User: The target is an SRPBCC family protein from Roseobacteraceae.

Target sequence: MTIIAKVSATAISLLSATTAWAADYKVKRSLELQSSPTRAWHTIGDFCDIDDWHPKVSGCSLKVMDGSLVRVLTLEGGDEVTQKRIAQEAGLSYTYKTVRSSSPVENHTATLSVEPLGKPLIEWSANFSSDDPAMEQVIVDEIEAGLAAIDLLLAASGSR

Starting minibinder: SNFSPIQQALIYDLFSKASKKTKNKKEFMKLGKGTADANGLNLTEKDLTEFYELHSRERAAAQQ

Backbone model:
């Protein structure tokens, strides 16, 4: 019985092709709660609460556009982002879409939620597309910074 | 005053944010009125008092 093993080393040419095509991304992060879900949602769950808890958001204003609640965020650096709330579950979650931004991000939708059963947690997720490959990490960094700030905010406002 | 459901949602969020910044009634009314006026809402003093009382109850309930 003869065993013949043929190992072919094929050199794979790495073609550095920069495509202008948008890629789709899904990102999700969570924060385990040390306080009650009701207290957490009271602190973060209003549409313009974000400028009180997110370190990169310096301002938030509300208006109504086309029958929908809209927030206009002012970011550090002065850029503005306009977001429309497209769904909510009272006391639990809201979902929004970005309708105007200077970032090269399209079809951006996101949900902020409290999951009260089992191990209670805050969850923040986003779906988007971009032709800039750096944008996934930018969005992840923004989500992680927000959740870290919420963790500190809830710890400072009470015992664990 | 009579507000549409979406106007009520706007008002609720504006004055919920104000209630988290202050328990003082006059400061509360001042903080939310500017944005309400910019949205064409003609809030009376009676309206503002009712919102202040609503959000004071909501704040107390959230602390339980």
């Amino acid at each position: 019985m003869t065993i013949i093993a043929k190992v072919s080393a094929t050199a794979i040419s790495l073609l550095s092709a920069t495509t202008a095509w948008a890629a789709d991304y899904k990102v999700k992060r969570s924060l385990e709660l040390q306080s009650s879900p009701t207290r957490a949602w009271h602190t973060i769950g209003d549409f313009c609460d974000i400028d009180d808890w997110h370190p990169k958001v310096s301002g938030c204003s509300l208006k109504v556009m086309d029958g929908s609640l809209v927030r206009v965020l002012t970011l550090e650096g002065g850029d503005e982002v306009t977001q429309k709330r497209i769904a909510q579950e009272a006391g639990l979650s809201y979902t929004y879409k970005t309708v105007r931004s200077s970032s090269p991000v399209e079809n951006h939708t996101a949900t902020l939620s409290v999951e009260p059963l089992g191990k209670p947690l805050i969850e923040w997720s986003a779906n988007f597309s971009s032709d800039d490959p750096a944008m996934e990490q930018v969005i992840v960094d923004e989500i992680e910074a927000g959740l870290a700030a919420i963790d500190l905010l809830l710890a400072a406002s009470g015992s664990r | 005053s009579n507000f549409s459901p979406i106007q009520q949602a706007l008002i609720y969020d504006l004055f919920s944010k104000a209630s988290k910044k202050t328990k003082n009634k006059k400061e509360f009314m001042k903080l939310g009125k500017g944005t309400a006026d910019a949205n064409g809402l003609n809030l009376t003093e009676k309206d503002l008092t009712e919102f202040y009382e609503l959000h004071s109850r909501e704040r107390a309930a959230a602390q339980q």

Reply: All structures and binding changes here are computed predictions, not measurements.

User: The binder's Lys20 forms salt bridges with target Asp46 and Asp49, rests against His42 and hydrogen-bonds to its backbone. Does K20L reduce binding?

Reply: Yes, predicted binding falls sharply. No reliable pose emerges, plausibly because leucine offers neither a positive charge nor a side-chain hydrogen bond.

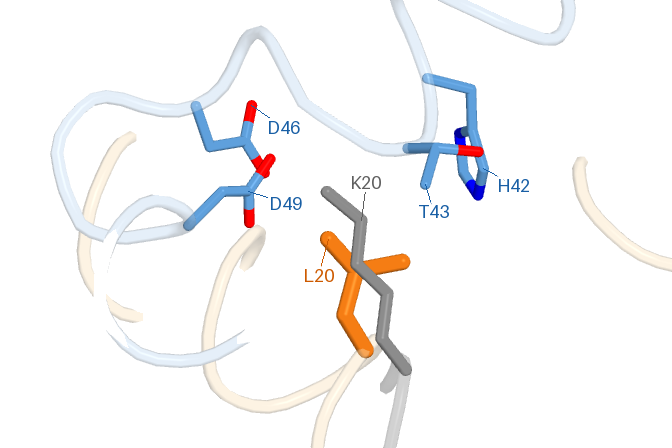
K20L overlaid on the earlier pose near target His42, Asp46 and Asp49, with the old side chain gray, the new orange and target residues blue. Only one of the repeated predictions is pictured each time, with dashes for its possible hydrogen bonds; the text counts only contacts that most of the models share.

User: Binder Gln7 has no stable contact, and Ala9 grazes target Arg85. Tell me if Q7E+A9Q compromises binding.

Reply: It doesn't; it greatly strengthens predicted binding, and both mutations carry forward. Glu7 makes no stable contact, and Gln9 grazes target Gln88. The binder shifts, its Leu10 replacing Ile6 against target Gly67 and Ser68. These contacts don't clearly explain the gain.

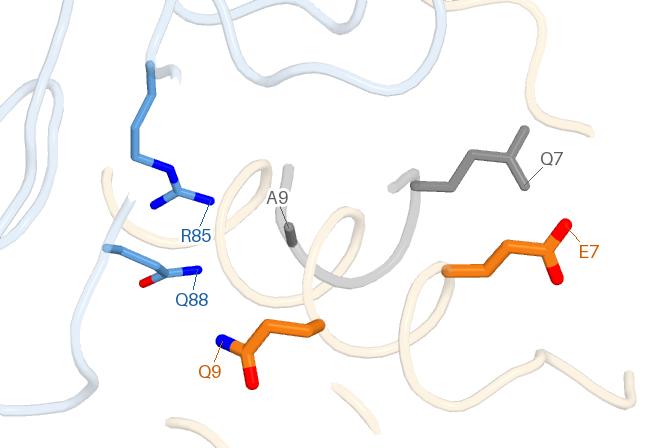
Q7E+A9Q with target Arg85 and Gln88.

User: Binder Leu10 lies against target Val64, Gly67, Ser68 and Leu69, while binder Arg59 brushes target His42. Is binding worse or better with L10Y+R59T?

Reply: Much worse, the predictions say. Tyr10 meets target Leu62, Val64 and Leu69, and Thr59 still brushes target His42, but the binder shifts and its Asp13 loses a salt bridge to target Arg85. Tyrosine may be too bulky, though its effect isn't isolated.

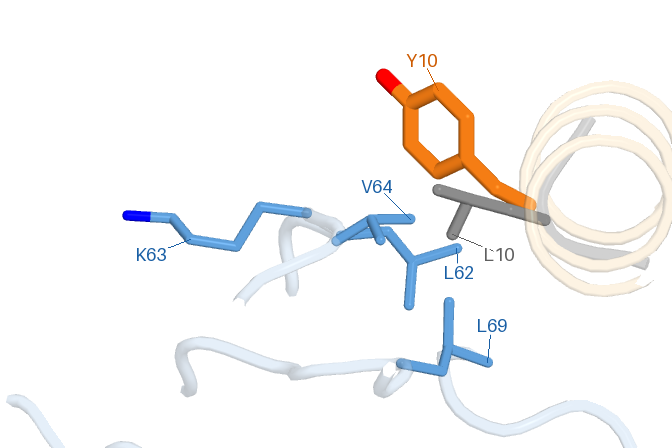
L10Y near target Leu62, Val64 and Leu69, with the old binder overlaid on the new pose.

User: Binder Ser16 touches target Asp46, and Lys21 pairs with target Asp52. True or false: compared with the best design so far, S16V+K21M changes binding very little.

Reply: False; modelled binding deteriorates badly, leaving no dependable pose. Both mutations remove polar partners for acidic residues, so either could be responsible.

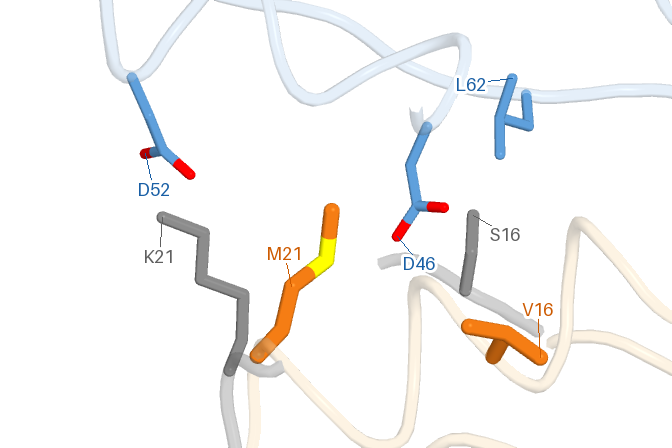
S16V+K21M overlaid on the earlier pose near target Asp46 and Asp52.

User: Binder Lys20 bridges target Asp46 and Asp49 and, like binder Ala62, contacts target His42. Before I order K20H+A62S, does it hurt binding?

Reply: Yes, predicted binding suffers greatly, and the pose is uncertain. Histidine, shorter and mostly uncharged, probably cannot replace lysine's salt bridges, although A62S may contribute.

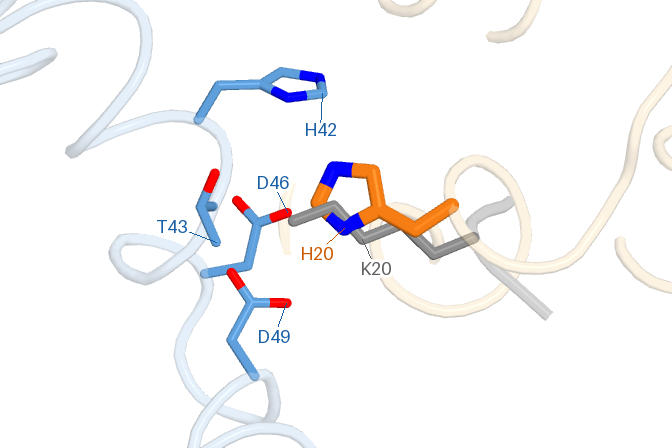
K20H with target His42, Asp46 and Asp49.

User: Asp37, in the binder's second helix, has no lasting target contact. Does D37I reduce binding?

Reply: No, it increases predicted binding and is kept. Ile37 makes no lasting contact either, but the binder shifts, returning its Ile6 to target Val64, Gly67 and Ser68 while its Asp13 loses target Arg85. The benefit appears indirect.

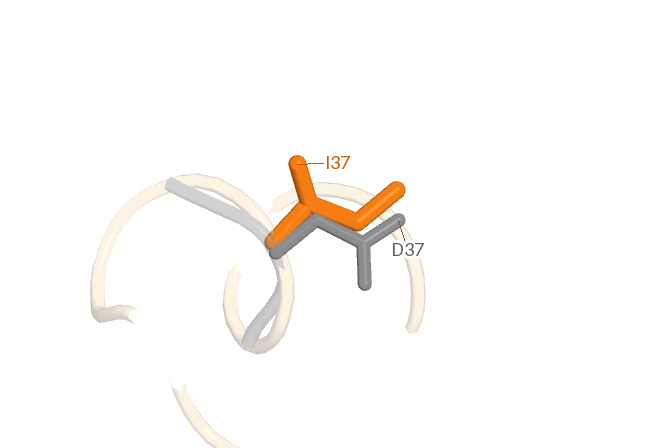
D37I, with the old binder overlaid on the new pose.

User: Binder Ile6 nestles against target Val64, Gly67, Ser68 and Leu69; binder Asp47 has no steady partner. Tell me if I6E+D47E compromises binding.

Reply: Yes, modelled binding is severely compromised. Neither glutamate holds a target contact, and the pose moves. The likeliest cause is putting a charge where isoleucine covered a largely nonpolar patch.

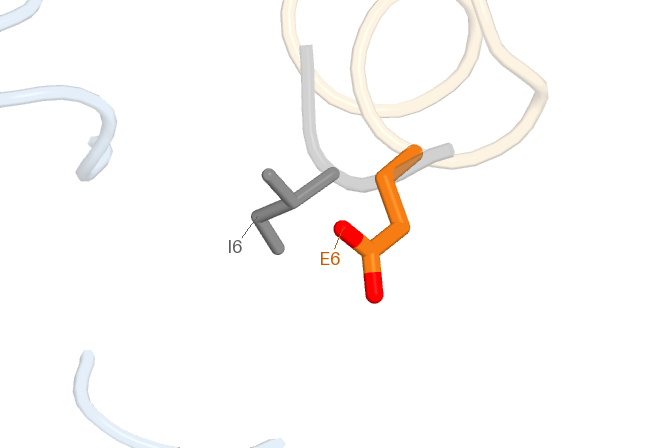
I6E, with the old binder overlaid on the new pose.

User: Binder Asp13 sits near the like-charged target Asp46. Does binding get worse or better with D13W?

Reply: Far worse, by prediction, with no credible pose. Tryptophan removes the repulsion, but its large ring probably doesn't fit.

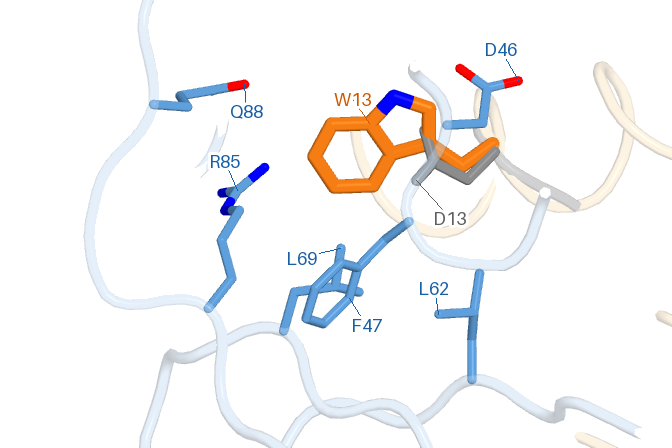
D13W with target Asp46, Phe47, Leu69 and Arg85.

User: That leaves binder Asp13 beside target Asp46, while binder Gln63 hydrogen-bonds to target Arg39. True or false: D13E+Q63E changes binding very little.

Reply: False; predicted binding improves, making this the best design so far. Though still near target Asp46, Glu13 touches the target's Leu69, hydrogen-bonds to its Phe47 backbone and forms a salt bridge with its Arg85. Binder Glu63 only skims target Arg39. The extra reach at position 13 probably helps, though the mutations aren't separated.

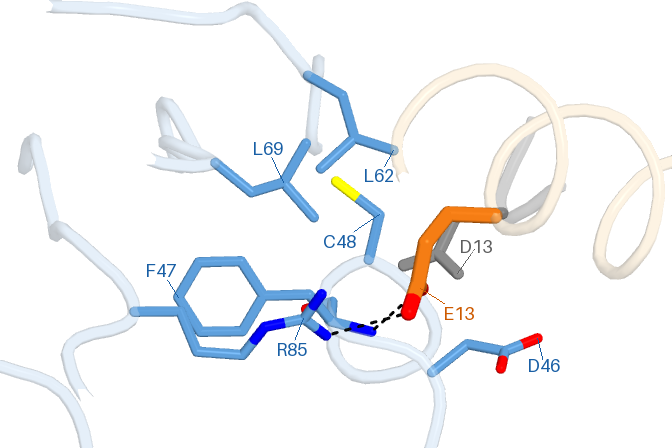
D13E with target Asp46, Phe47, Leu69 and Arg85.

User: Binder Leu10 now sits against target Leu62, Val64 and Leu69, and binder Asn39 grazes that Leu62. Before I order L10I+N39S, does it hurt binding?

Reply: Yes, computed binding suffers heavily. Ile10 trades target Val64 for Lys63, binder Ser39 has no stable contact, and binder Glu13 loses target Leu69 and Arg85. Isoleucine's branching near the backbone may disturb the fit, but N39S could also matter.

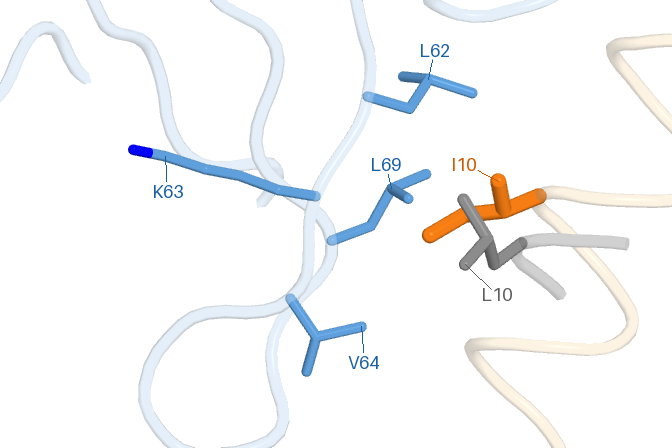
L10I with target Leu62, Lys63, Val64 and Leu69.

User: Binder Gln9 hydrogen-bonds to target Arg85, and binder Glu13 contacts target Asp46, Phe47, Leu69 and Arg85. Does Q9E+E13D reduce binding?

Reply: Yes, it reduces predicted binding. Glu9 gains a salt bridge to target Arg85 and a hydrogen bond to target Gln88, but Asp13 keeps only target Asp46. The new bonds apparently cannot compensate for the shorter side chain.

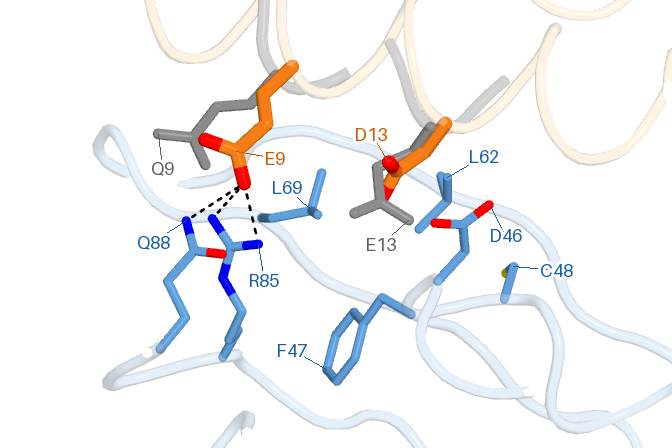
Q9E+E13D with target Asp46, Arg85 and Gln88.

User: Binder Leu10 contacts target Leu62, Val64 and Leu69, and binder Lys21 pairs with target Asp52. Tell me if L10M+K21F compromises binding.

Reply: Yes, a large loss is predicted. Met10 keeps those neighbours and adds target Lys63, while Phe21 merely leans on target Asp52 and binder Glu13 loses target Leu69. The missing salt bridge is a plausible cause, as is methionine's different shape.

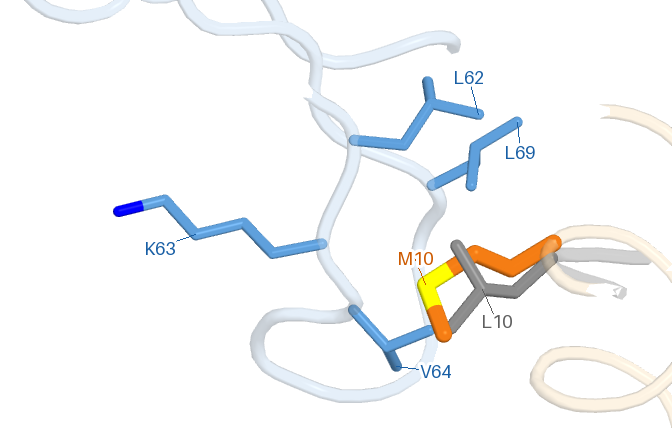
L10M with target Leu62, Lys63, Val64 and Leu69.

User: Binder Ile6 covers target Val64 and Gly67 through Leu69, with binder Lys21 still bridging to target Asp52. Is I6A+K21L worse or better for binding?

Reply: Worse, according to the predictions. Ala6 keeps its neighbours except target Leu69, and Leu21 has no steady partner. Reduced nonpolar contact and the lost charge pair could each contribute.

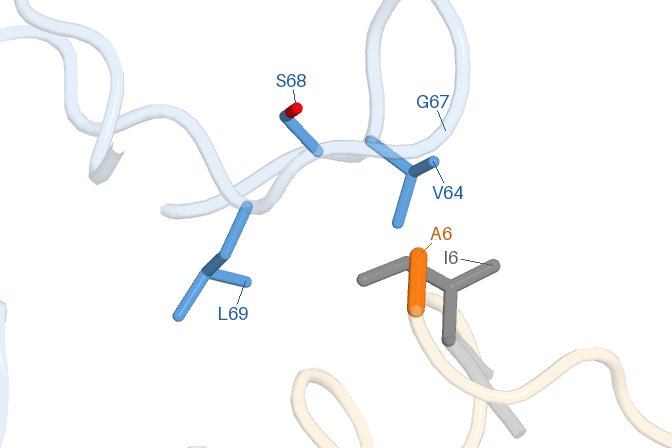
I6A with target Val64, Gly67, Ser68 and Leu69.

User: Binder Glu13 reaches target Asp46, Phe47, Leu69 and Arg85. True or false: E13R changes binding very little.

Reply: False; predicted binding deteriorates steeply, without a trustworthy pose. Arginine might suit target Asp46, but it probably crowds the site and repels target Arg85.

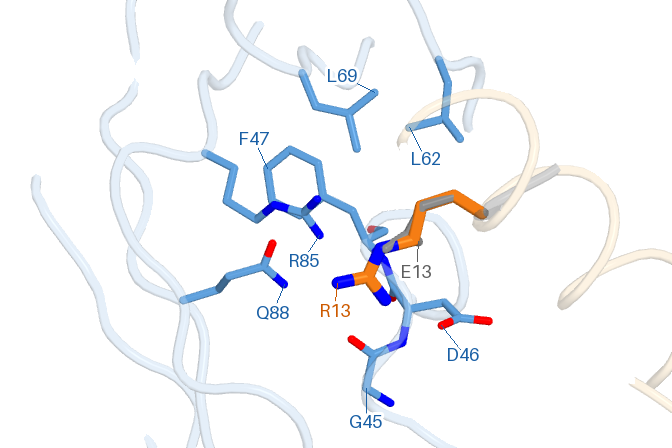
E13R overlaid on the earlier pose near target Asp46, Phe47 and Arg85.

User: E13A trims away the side chain making those same contacts. Before I order it, does it hurt binding?

Reply: Yes, binding is expected to suffer. Ala13 only brushes target Asp46 and Leu62. Glutamate's contacts seem worth more than relief from charge repulsion.

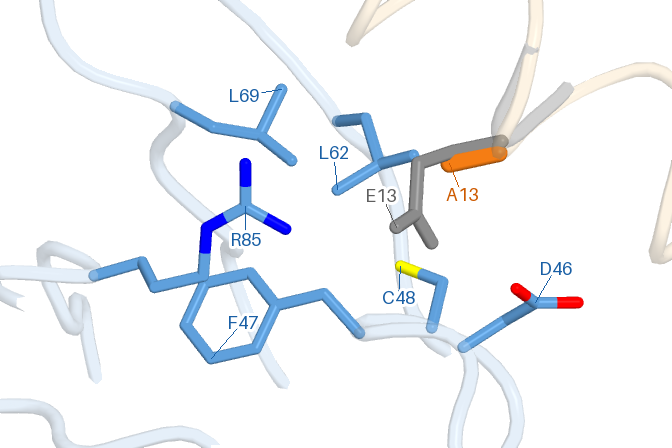
E13A with target Asp46, Leu62 and Arg85.

User: Glu58, in the binder's third helix, lightly touches target His42. Does E58R reduce binding?

Reply: No, predicted binding holds about level, and the mutation isn't kept. Arg58 rests on target His42 and forms a salt bridge with target Asp46, perhaps adding little because binder Lys20 already engages both.

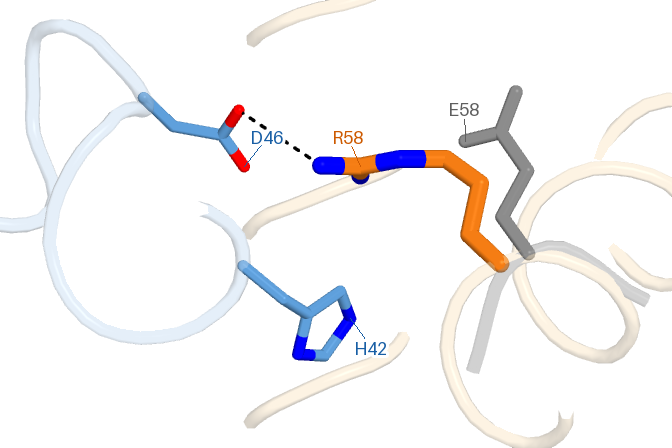
E58R with target His42 and Asp46.

User: Binder Lys20 still holds target His42, Asp46 and Asp49. Tell me if K20S compromises binding.

Reply: Yes, modelled binding is compromised. Ser20 makes no lasting contact, presumably because it is too short and lacks the charge.

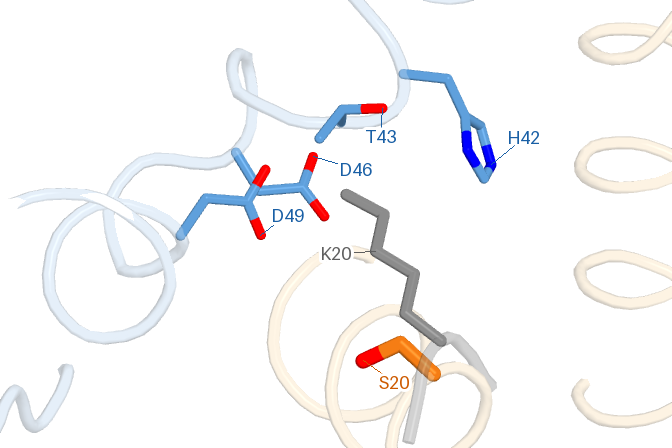
K20S with target His42, Asp46 and Asp49.

User: Which design is best overall?

Reply: The one carrying Q7E+A9Q+D13E+D37I+Q63E, which is predicted to bind far better than the start.

Final sequence: SNFSPIEQQLIYELFSKASKKTKNKKEFMKLGKGTAIANGLNLTEKDLTEFYELHSRERAAAEQ

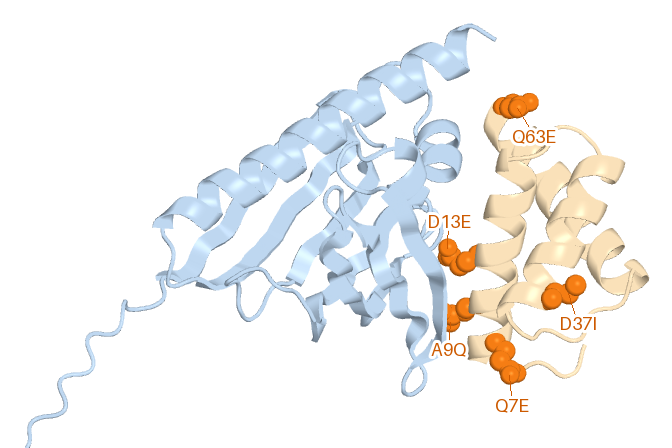
The final complex, with the target pale blue, the binder pale orange and side chains that differ from the start as orange spheres.

User: What does this target want from a binder?

Reply: The predictions favor an interface carried by the binder's first helix. Its nonpolar Ile6, Leu10 and Leu14 cover the target's strand residues Leu62, Val64 and Leu69. At binder position 13 they favor glutamate, long enough to reach target Arg85 and the Phe47 backbone. Binder Gln9 and Ser16 add hydrogen bonds to target Arg85 and Asp46, respectively.

Further along, they favor positive charge: binder Lys17, Lys20 and Lys21 meet the target's acidic Asp46, Asp49, Asp51 and Asp52. Single mutations support Lys20, whereas the case for Leu14 and Lys17 rests on modelled contacts alone. The binder's third helix adds Arg59 and Ala62 against target His42, and its Ile37 seems to help indirectly.

The predictions disfavor replacing binder Lys20 or making position 13 bulky, positive or tiny. Less certainly, since those mutations come in pairs, they also disfavor shrinking or charging Ile6, reshaping Leu10 and making Lys21 nonpolar.